# Side-chain replacements in a minibinder against a nuclease-like protein

The target was a nuclease-like protein from Hyphomicrobiales.

Target sequence: MILAAFLALLLATPAAAQERIHALDGDTIAVGRERIRIIGLDAPETFDARCPAEKRLGDRATAAMRQMVAQGVSIERAGAKDRYRRTLARVHFRGRDVADIMIERGLAMPYDCLAGYCPRRIDWCAKLGG

Starting binder sequence: GLSIYERYYQFFLANGLEGYADAMEEVDYDAEDGPNPYLDPDDPYADPDKRARRILRNALRALRARRAA

Folding the sequences together gives this model.
């Protein structure tokens, strides 16, 4: 009677299941099929690395992002996509902007586009000496 | 039919190479839609063909290393 109805309510689905979140590289994460480009940083490439030094630092940047994502991050979507259909977002780890964390750790450089003007991408191979 | 970049994309996904597939998808967009307006148009790293060859080389190296392990 009333007890059965309350039991059915208590068995209601848990809070919305989290989509699988994983890092693709140091400035890109995936949430299911959605790709998130993290605002505020340019990380060294790992899959498209031009030189061994960039690959090594890019792998470290990717590993750091993977660790933060695995421990839990929050995603603040900006409501826009880039030309590659990636969602632009700020990402926070334990209340800190992950772009700031990555830059502080020497795993990325600041990268800000203002009013459609983007700086040159970091030439990581030149910066790192190959 | 699928472009050559889309064929590489599907091949990379089928082999568990998601990061390389996503990198190749960016090349496909640049090859189809023209230069990325957020990059310096004189940036030598913006060349889609050079990027695609680099991604493919790195992916094949990774695949060989995985099979040798």

All structures and binding effects described here were predicted by computation, and none was measured.

## Trial 1: Y29D

Variant Y29D was predicted to be affinity-preserving. In the binder's second helix, Y29 had rested against target Y84 and R85, whereas the short, acidic D29 formed a salt bridge with target R35. The binder shifted, gaining hydrogen bonds from its Y20 to target K55 and from its D22 to target H22, while its E18 left target H22 and L24. These gains and losses may have cancelled. The starting design remained the running best.

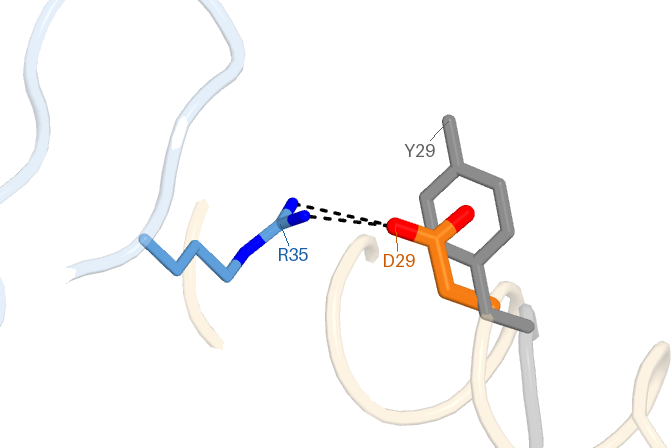
Y29D beside target R35, with the old binder laid onto the new pose and the old side chain in gray, the new one in orange and target residues in blue. These views use one predicted model apiece and draw its polar contacts as dashes; only those that persist from model to model count as bonds in the text.

## Trial 2: D22A+I55R

In the D22A+I55R variant, predicted recognition of the target was far poorer. Binder D22, in the second helix, had lain against target L24 and R35, and binder I55, in the third helix, against target D48. The variant could not be placed reliably, so its contacts were unknown. Removing an acid near R35 or crowding D48 with a long arginine might have been responsible. Neither replacement was kept.

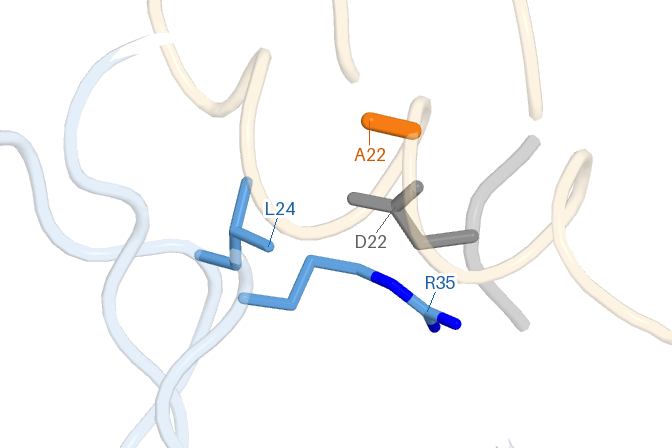
D22A with target L24 and R35, the variant laid onto the earlier design's pose.

## Trial 3: Y29M+D30N

After Y29M+D30N, the binder was expected to bind about as before. In its second helix, M29 only grazed target R85, giving up the tyrosine's contact with target Y84. Binder D30 had made a salt bridge with target R83 and a hydrogen bond to Y84; neutral N30 lost both but still leaned on Y84. The pose moved, detaching binder E18 and bringing binder P44 against target R50 and binder Y45 against target E45 and D48. These loop contacts may have compensated. The running best was unchanged.

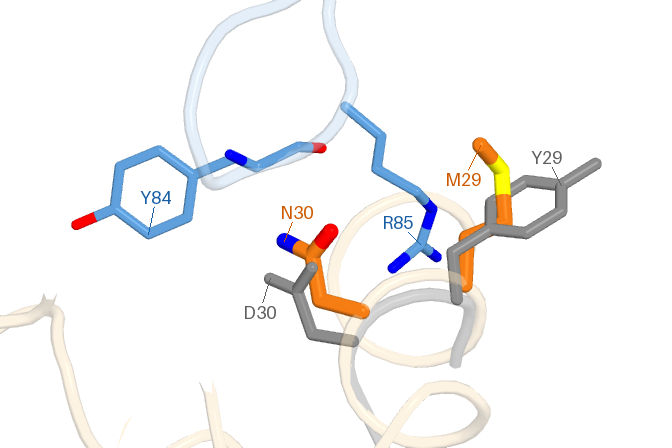
Y29M+D30N with target Y84 and R85, the old binder laid onto the new pose.

## Trial 4: D30Y+R51Y

Checked in silico, D30Y+R51Y looked like a large downgrade in predicted binding. Binder D30 had paired with target R83, and binder R51, in the third helix, with target D48. Tyrosine is bulky and uncharged, so it could reproduce neither salt bridge. No dependable pose emerged to show which change mattered more, and the pair was discarded.

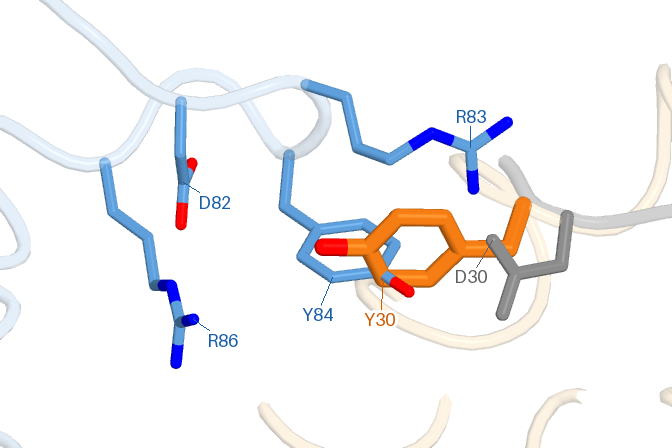
D30Y among target D82, R83, Y84 and R86, the variant laid onto the earlier design's pose.

## Trial 5: L39M+I55P

When L39M+I55P was put into the binder, predicted affinity fell sharply. Binder L39, in the loop after the second helix, had touched target R121, and binder I55 had touched target D48. The variant's position on the target was uncertain. Leucine to methionine is usually a mild change, whereas proline lacks the backbone amide hydrogen that a helix needs. Distortion of the third helix was therefore a plausible, unproven cause. Both replacements were dropped.

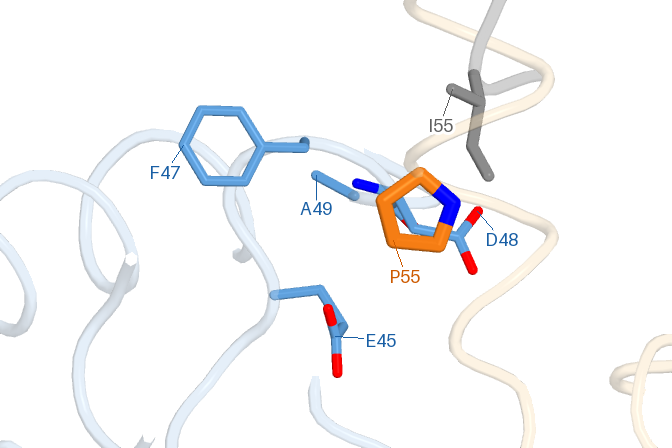
I55P near target E45, F47, D48 and A49, the variant laid onto the earlier design's pose.

## Trial 6: Y20W+D43S

Variant Y20W+D43S was predicted to be strongly affinity-lowering. Binder Y20, in the second helix, had sat against target F47, while loop residue D43 had no lasting target contact. No trustworthy complex was obtained. The larger tryptophan ring may have fitted poorly beside F47, although an effect of S43 on the binder's loop could not be excluded. The starting design stayed the running best.

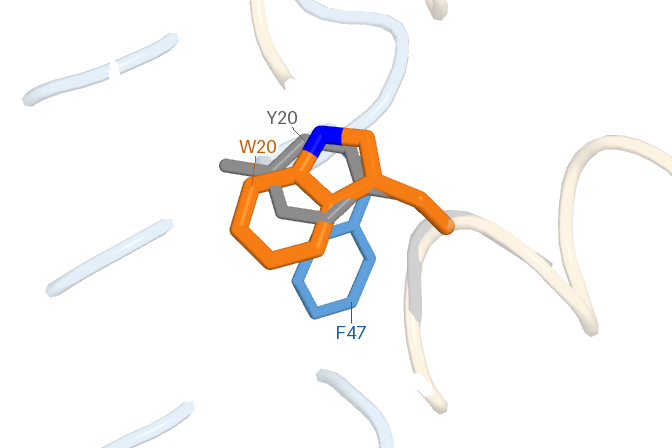
Y20W beside target F47, the variant laid onto the earlier design's pose.

## Trial 7: D30L

In the D30L variant, predicted recognition of the target was intact. Leucine kept the nonpolar contact with target Y84 but could supply neither the hydrogen bond to it nor the salt bridge with target R83. As in trial 3, the binder shifted, releasing its E18 and bringing its P44 and Y45 against target E45, D48 and R50. The charge at position 30 thus seemed dispensable in this design, perhaps because the binder could resettle. The replacement was not retained.

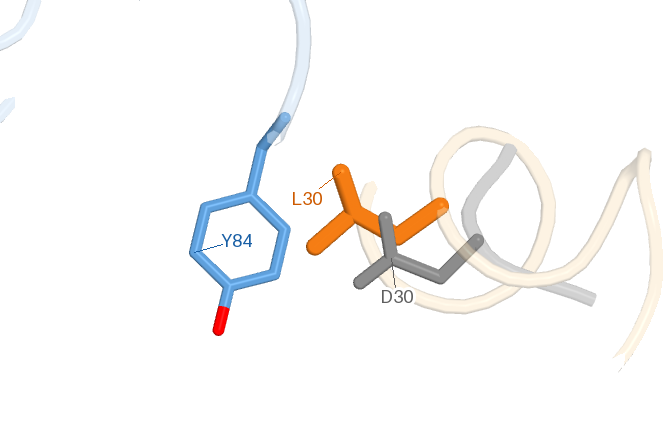
D30L beside target Y84, the old binder laid onto the new pose.

## Trial 8: D43F+I55V

After D43F+I55V, the binder was expected to bind more loosely. The first replacement put a large hydrophobic ring at a loop position with no stable target contact, and the second shortened the third-helix side chain adjoining target D48. The modelled arrangement was too uncertain for contacts to explain the loss, and neither change was adopted.

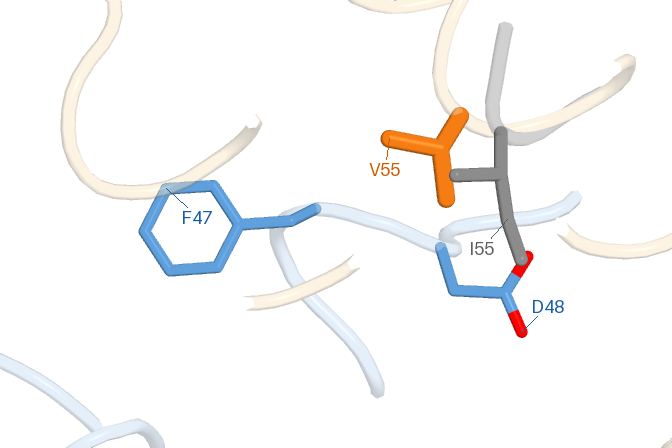
I55V with target F47 and D48.

## Trial 9: D33H

Checked in silico, D33H looked like an upgrade in predicted binding. At the end of the binder's second helix, D33 had only brushed target R83 and R85, and H33 made no persistent contact. Elsewhere, binder Y29 moved from target R85 to R83, binder P44 met target R50, and binder Y45 met target E45, while binder E18 lost some contact with target H22. Histidine's own contacts did not explain the gain, which may have come from these adjustments. This variant became the running best.

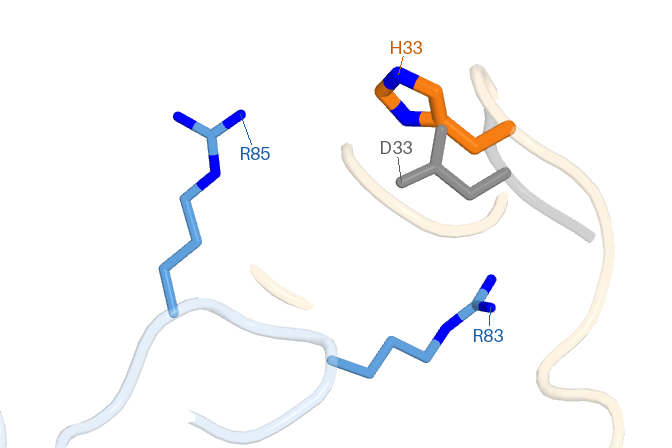
D33H with target R83 and R85.

## Trial 10: A23K+D42S

When A23K+D42S was put into the binder, predicted affinity rose. In the second helix, A23 had scarcely reached target F47. The long, positively charged K23 formed salt bridges with target D25 and E45, despite lying near the like charge of target R86. Binder loop position 42 had no regular target contact before or after, and nearby binder D40 lost its packing against target R120. Lysine's pairing with the acidic patch was the likelier source of the gain, although it was not tested alone. Both replacements joined the running best.

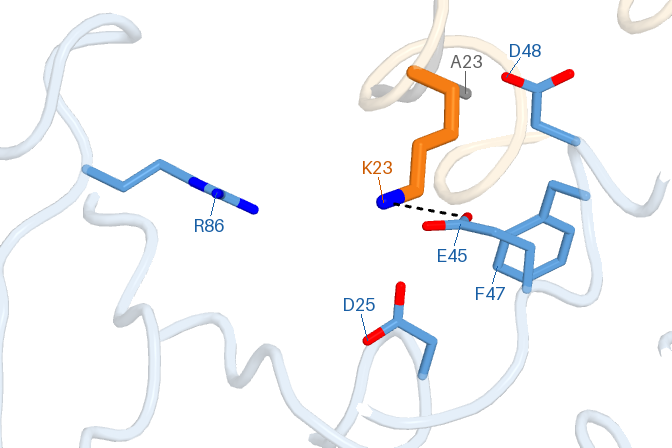
A23K among target D25, E45, F47, D48 and R86.

## Trial 11: K23R+E26K

Variant K23R+E26K was predicted to be strongly affinity-lowering. Binder R23 preserved the salt bridges with target D25 and E45 and also touched target D48. One helical turn along, binder E26 had lain against target Y84 and paired with target R86. K26 still touched Y84, but placed a positive charge beside R86, which was already close to binder residue 23, and the pose shifted. Turning attraction into repulsion plausibly did harm, though the arginine may have contributed. The pair was rejected.

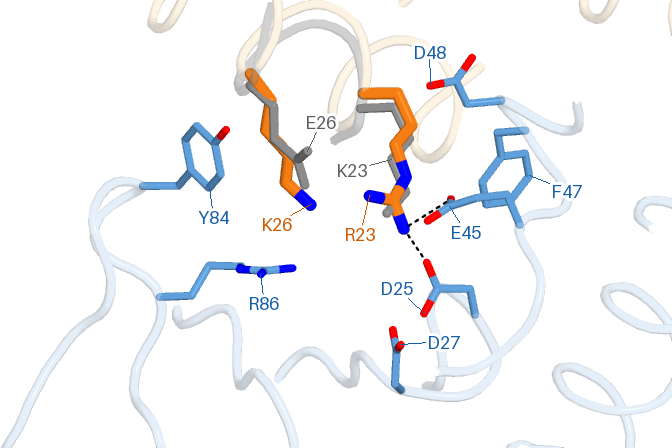
K23R+E26K with target D25, D27, E45, F47, D48, Y84 and R86.

## Trial 12: E25Q+I55V

In the E25Q+I55V variant, predicted recognition of the target was essentially intact. Binder E25, in the second helix, had made no consistent contact, and Q25 only skimmed target R35. V55 met target D48 as isoleucine had. Binder Y38 and R54 gained contact with target G116 and A49, respectively, while binder D22 left target L24. Valine's acceptability here suggested that D43F had caused the loss in trial 8, although the surrounding sequences differed. The running best did not change.

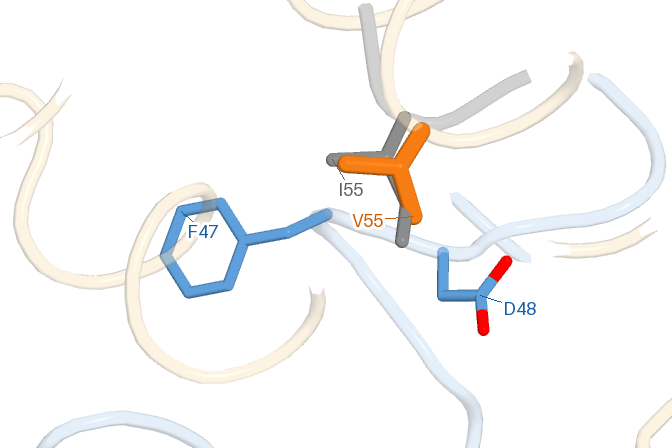
I55V beside target F47 and D48.

## Trial 13: N36D+Y38N

After N36D+Y38N, the binder was expected to bind more tightly. Both positions lay in the binder's loop after the second helix. D36 sat against target R83, as N36 had, while the smaller N38 gave up the tyrosine's contact with target Y117 and only lightly touched target G116. A negative charge near R83 may have helped, but no salt bridge appeared, and the contacts did not clearly account for the gain. The pair was carried forward into the running best.

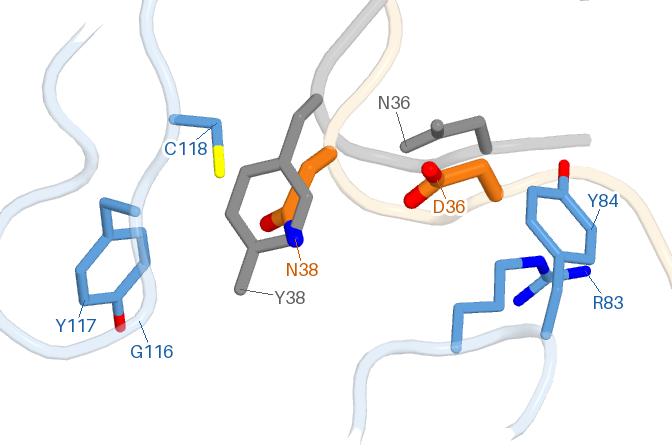
N36D+Y38N with target R83, Y84, G116, Y117 and C118.

## Trial 14: E18D+P35G

Checked in silico, E18D+P35G looked like a large downgrade in predicted binding. Binder E18, in the second helix, had hydrogen-bonded to target H22 and lain against H22 and L24; D18, one carbon shorter, held neither. In the loop, P35 had only grazed target R83. G35 took over the backbone hydrogen bond to R83 from binder G34, and binder Y45 left target E45. Since E18 had detached without net penalty in earlier shifted poses, glycine's added flexibility may have mattered as well as the shorter reach. Neither replacement was kept.

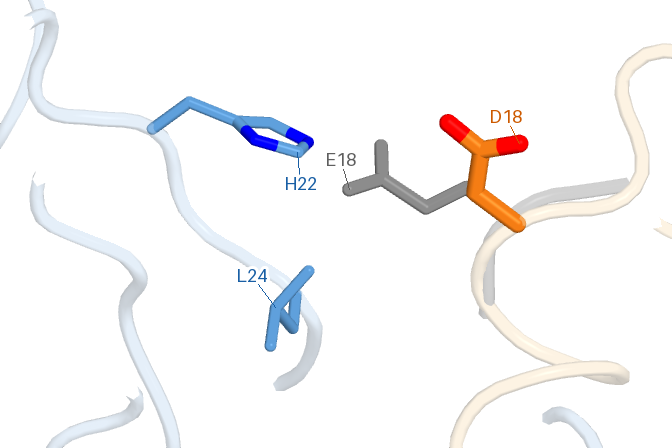
E18D with target H22 and L24.

## Trial 15: K23R+G34Q

When K23R+G34Q was put into the binder, predicted affinity fell. Binder R23 again paired with target D25 and E45 and touched D48, and Q34, in the loop, retained the backbone hydrogen bond to target R83. Binder D40 regained contact with target R120, while binder E18 lost packing against target H22. These modest changes offered no clear explanation. Arginine may have been too bulky, or the loop may have needed a backbone shape that glycine adopts more easily. The running best stood.

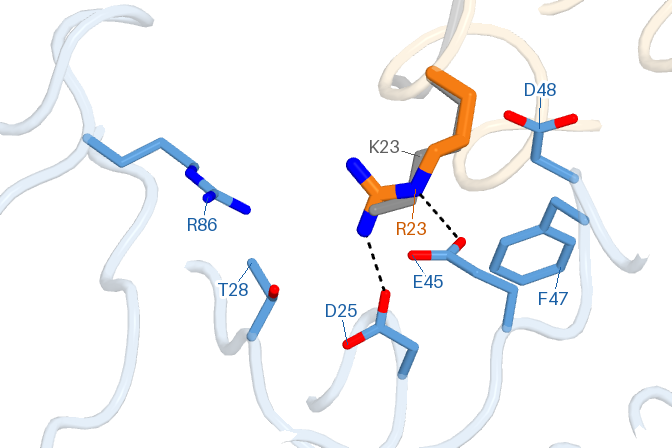
K23R among target D25, T28, E45, F47, D48 and R86.

## Trial 16: D30F

Variant D30F was predicted to be strongly affinity-lowering. Binder F30 still lay against target Y84, but lost the aspartate's hydrogen bond to it and the salt bridge with target R83. Binder D36 now paired with R83, yet the binder's E26 lost its salt bridge with target R86, its G34 lost the hydrogen bond to R83, and its K23 approached the like charge of target R121. Leucine and asparagine had been tolerated in the starting design, so ring bulk seemed a likelier cause than lost charge alone, consistent with trial 4. D30 was retained.

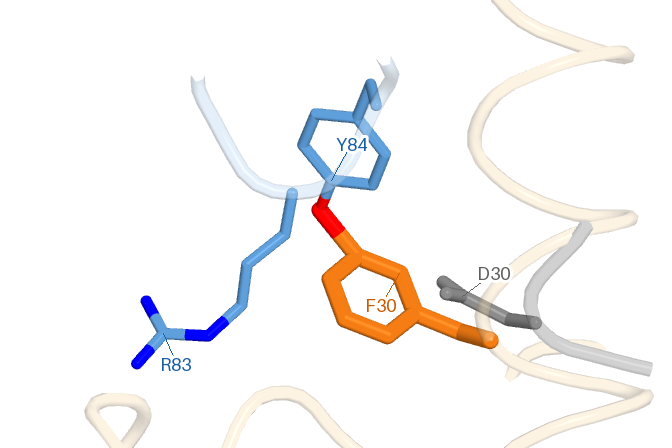
D30F with target R83 and Y84.

## Trial 17: K23A+E26A

In the K23A+E26A variant, predicted recognition of the target was far poorer. Binder A23 merely brushed target F47, without lysine's salt bridges to target D25 and E45. Binder A26 still touched target Y84 but could not pair with target R86, and binder N58 lost a hydrogen bond to the backbone of target A49. The result suggested that the second helix's complementary charges were jointly important, without separating their shares. The variant was discarded.

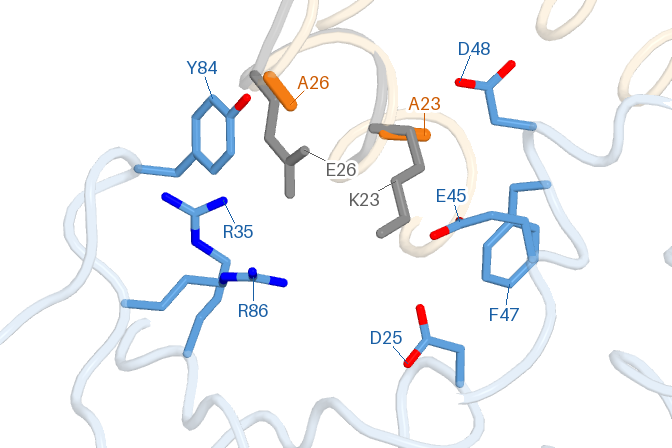
K23A+E26A with target D25, R35, E45, F47, D48, Y84 and R86.

## The final design

The best design overall came from trial 13 and carried A23K+D33H+N36D+Y38N+D42S. Its interface was modelled with confidence, and its predicted binding was far better than that of the starting design.

Final binder sequence: GLSIYERYYQFFLANGLEGYADKMEEVDYDAEHGPDPNLDPSDPYADPDKRARRILRNALRALRARRAA

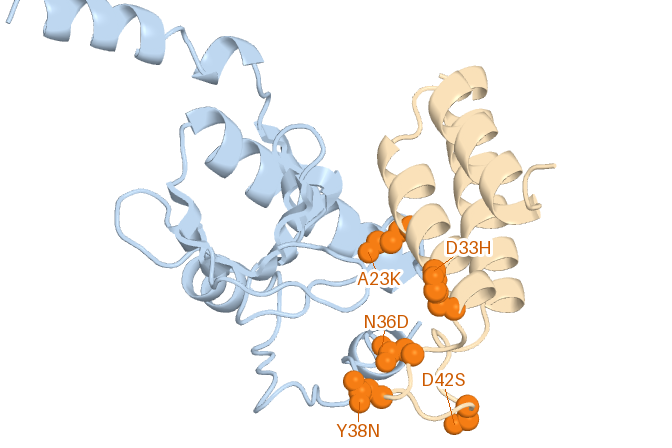
The whole final complex, with the target in pale blue, the binder in pale orange and the side chains that differ from the start as orange spheres.

## What the target wants from a binder

The predictions favored a second helix whose charges complemented the target's: lysine at binder position 23 for target D25 and E45, glutamate at 26 for R86, and aspartates at 22 and 30 for R35 and R83. Position 30 also accepted medium-sized neutral side chains in the starting design. Around this core, the favored binder kept the long E18 against target H22 and L24, the aromatic Y20 against F47, and the more replaceable Y29 against R83 and Y84.

Beyond that helix, the predictions favored H33 and a loop containing G34, P35, D36, N38 and S42, with P44 and Y45 meeting the target around E45 and R50. In the third helix, basic R51 and R54 paired with target D48, isoleucine or valine fitted at 55, and N58 hydrogen-bonded to the backbone of target F47 and A49.

The clearest feature to avoid was an aromatic ring at binder position 30. The predictions also disfavored variants that removed or reversed the charge at 26, shortened E18 or D22, enlarged Y20, removed R51, or placed arginine at 23, phenylalanine at 43, or proline or arginine at 55. Each of these was tested only alongside another replacement, so its individual cost remained an inference.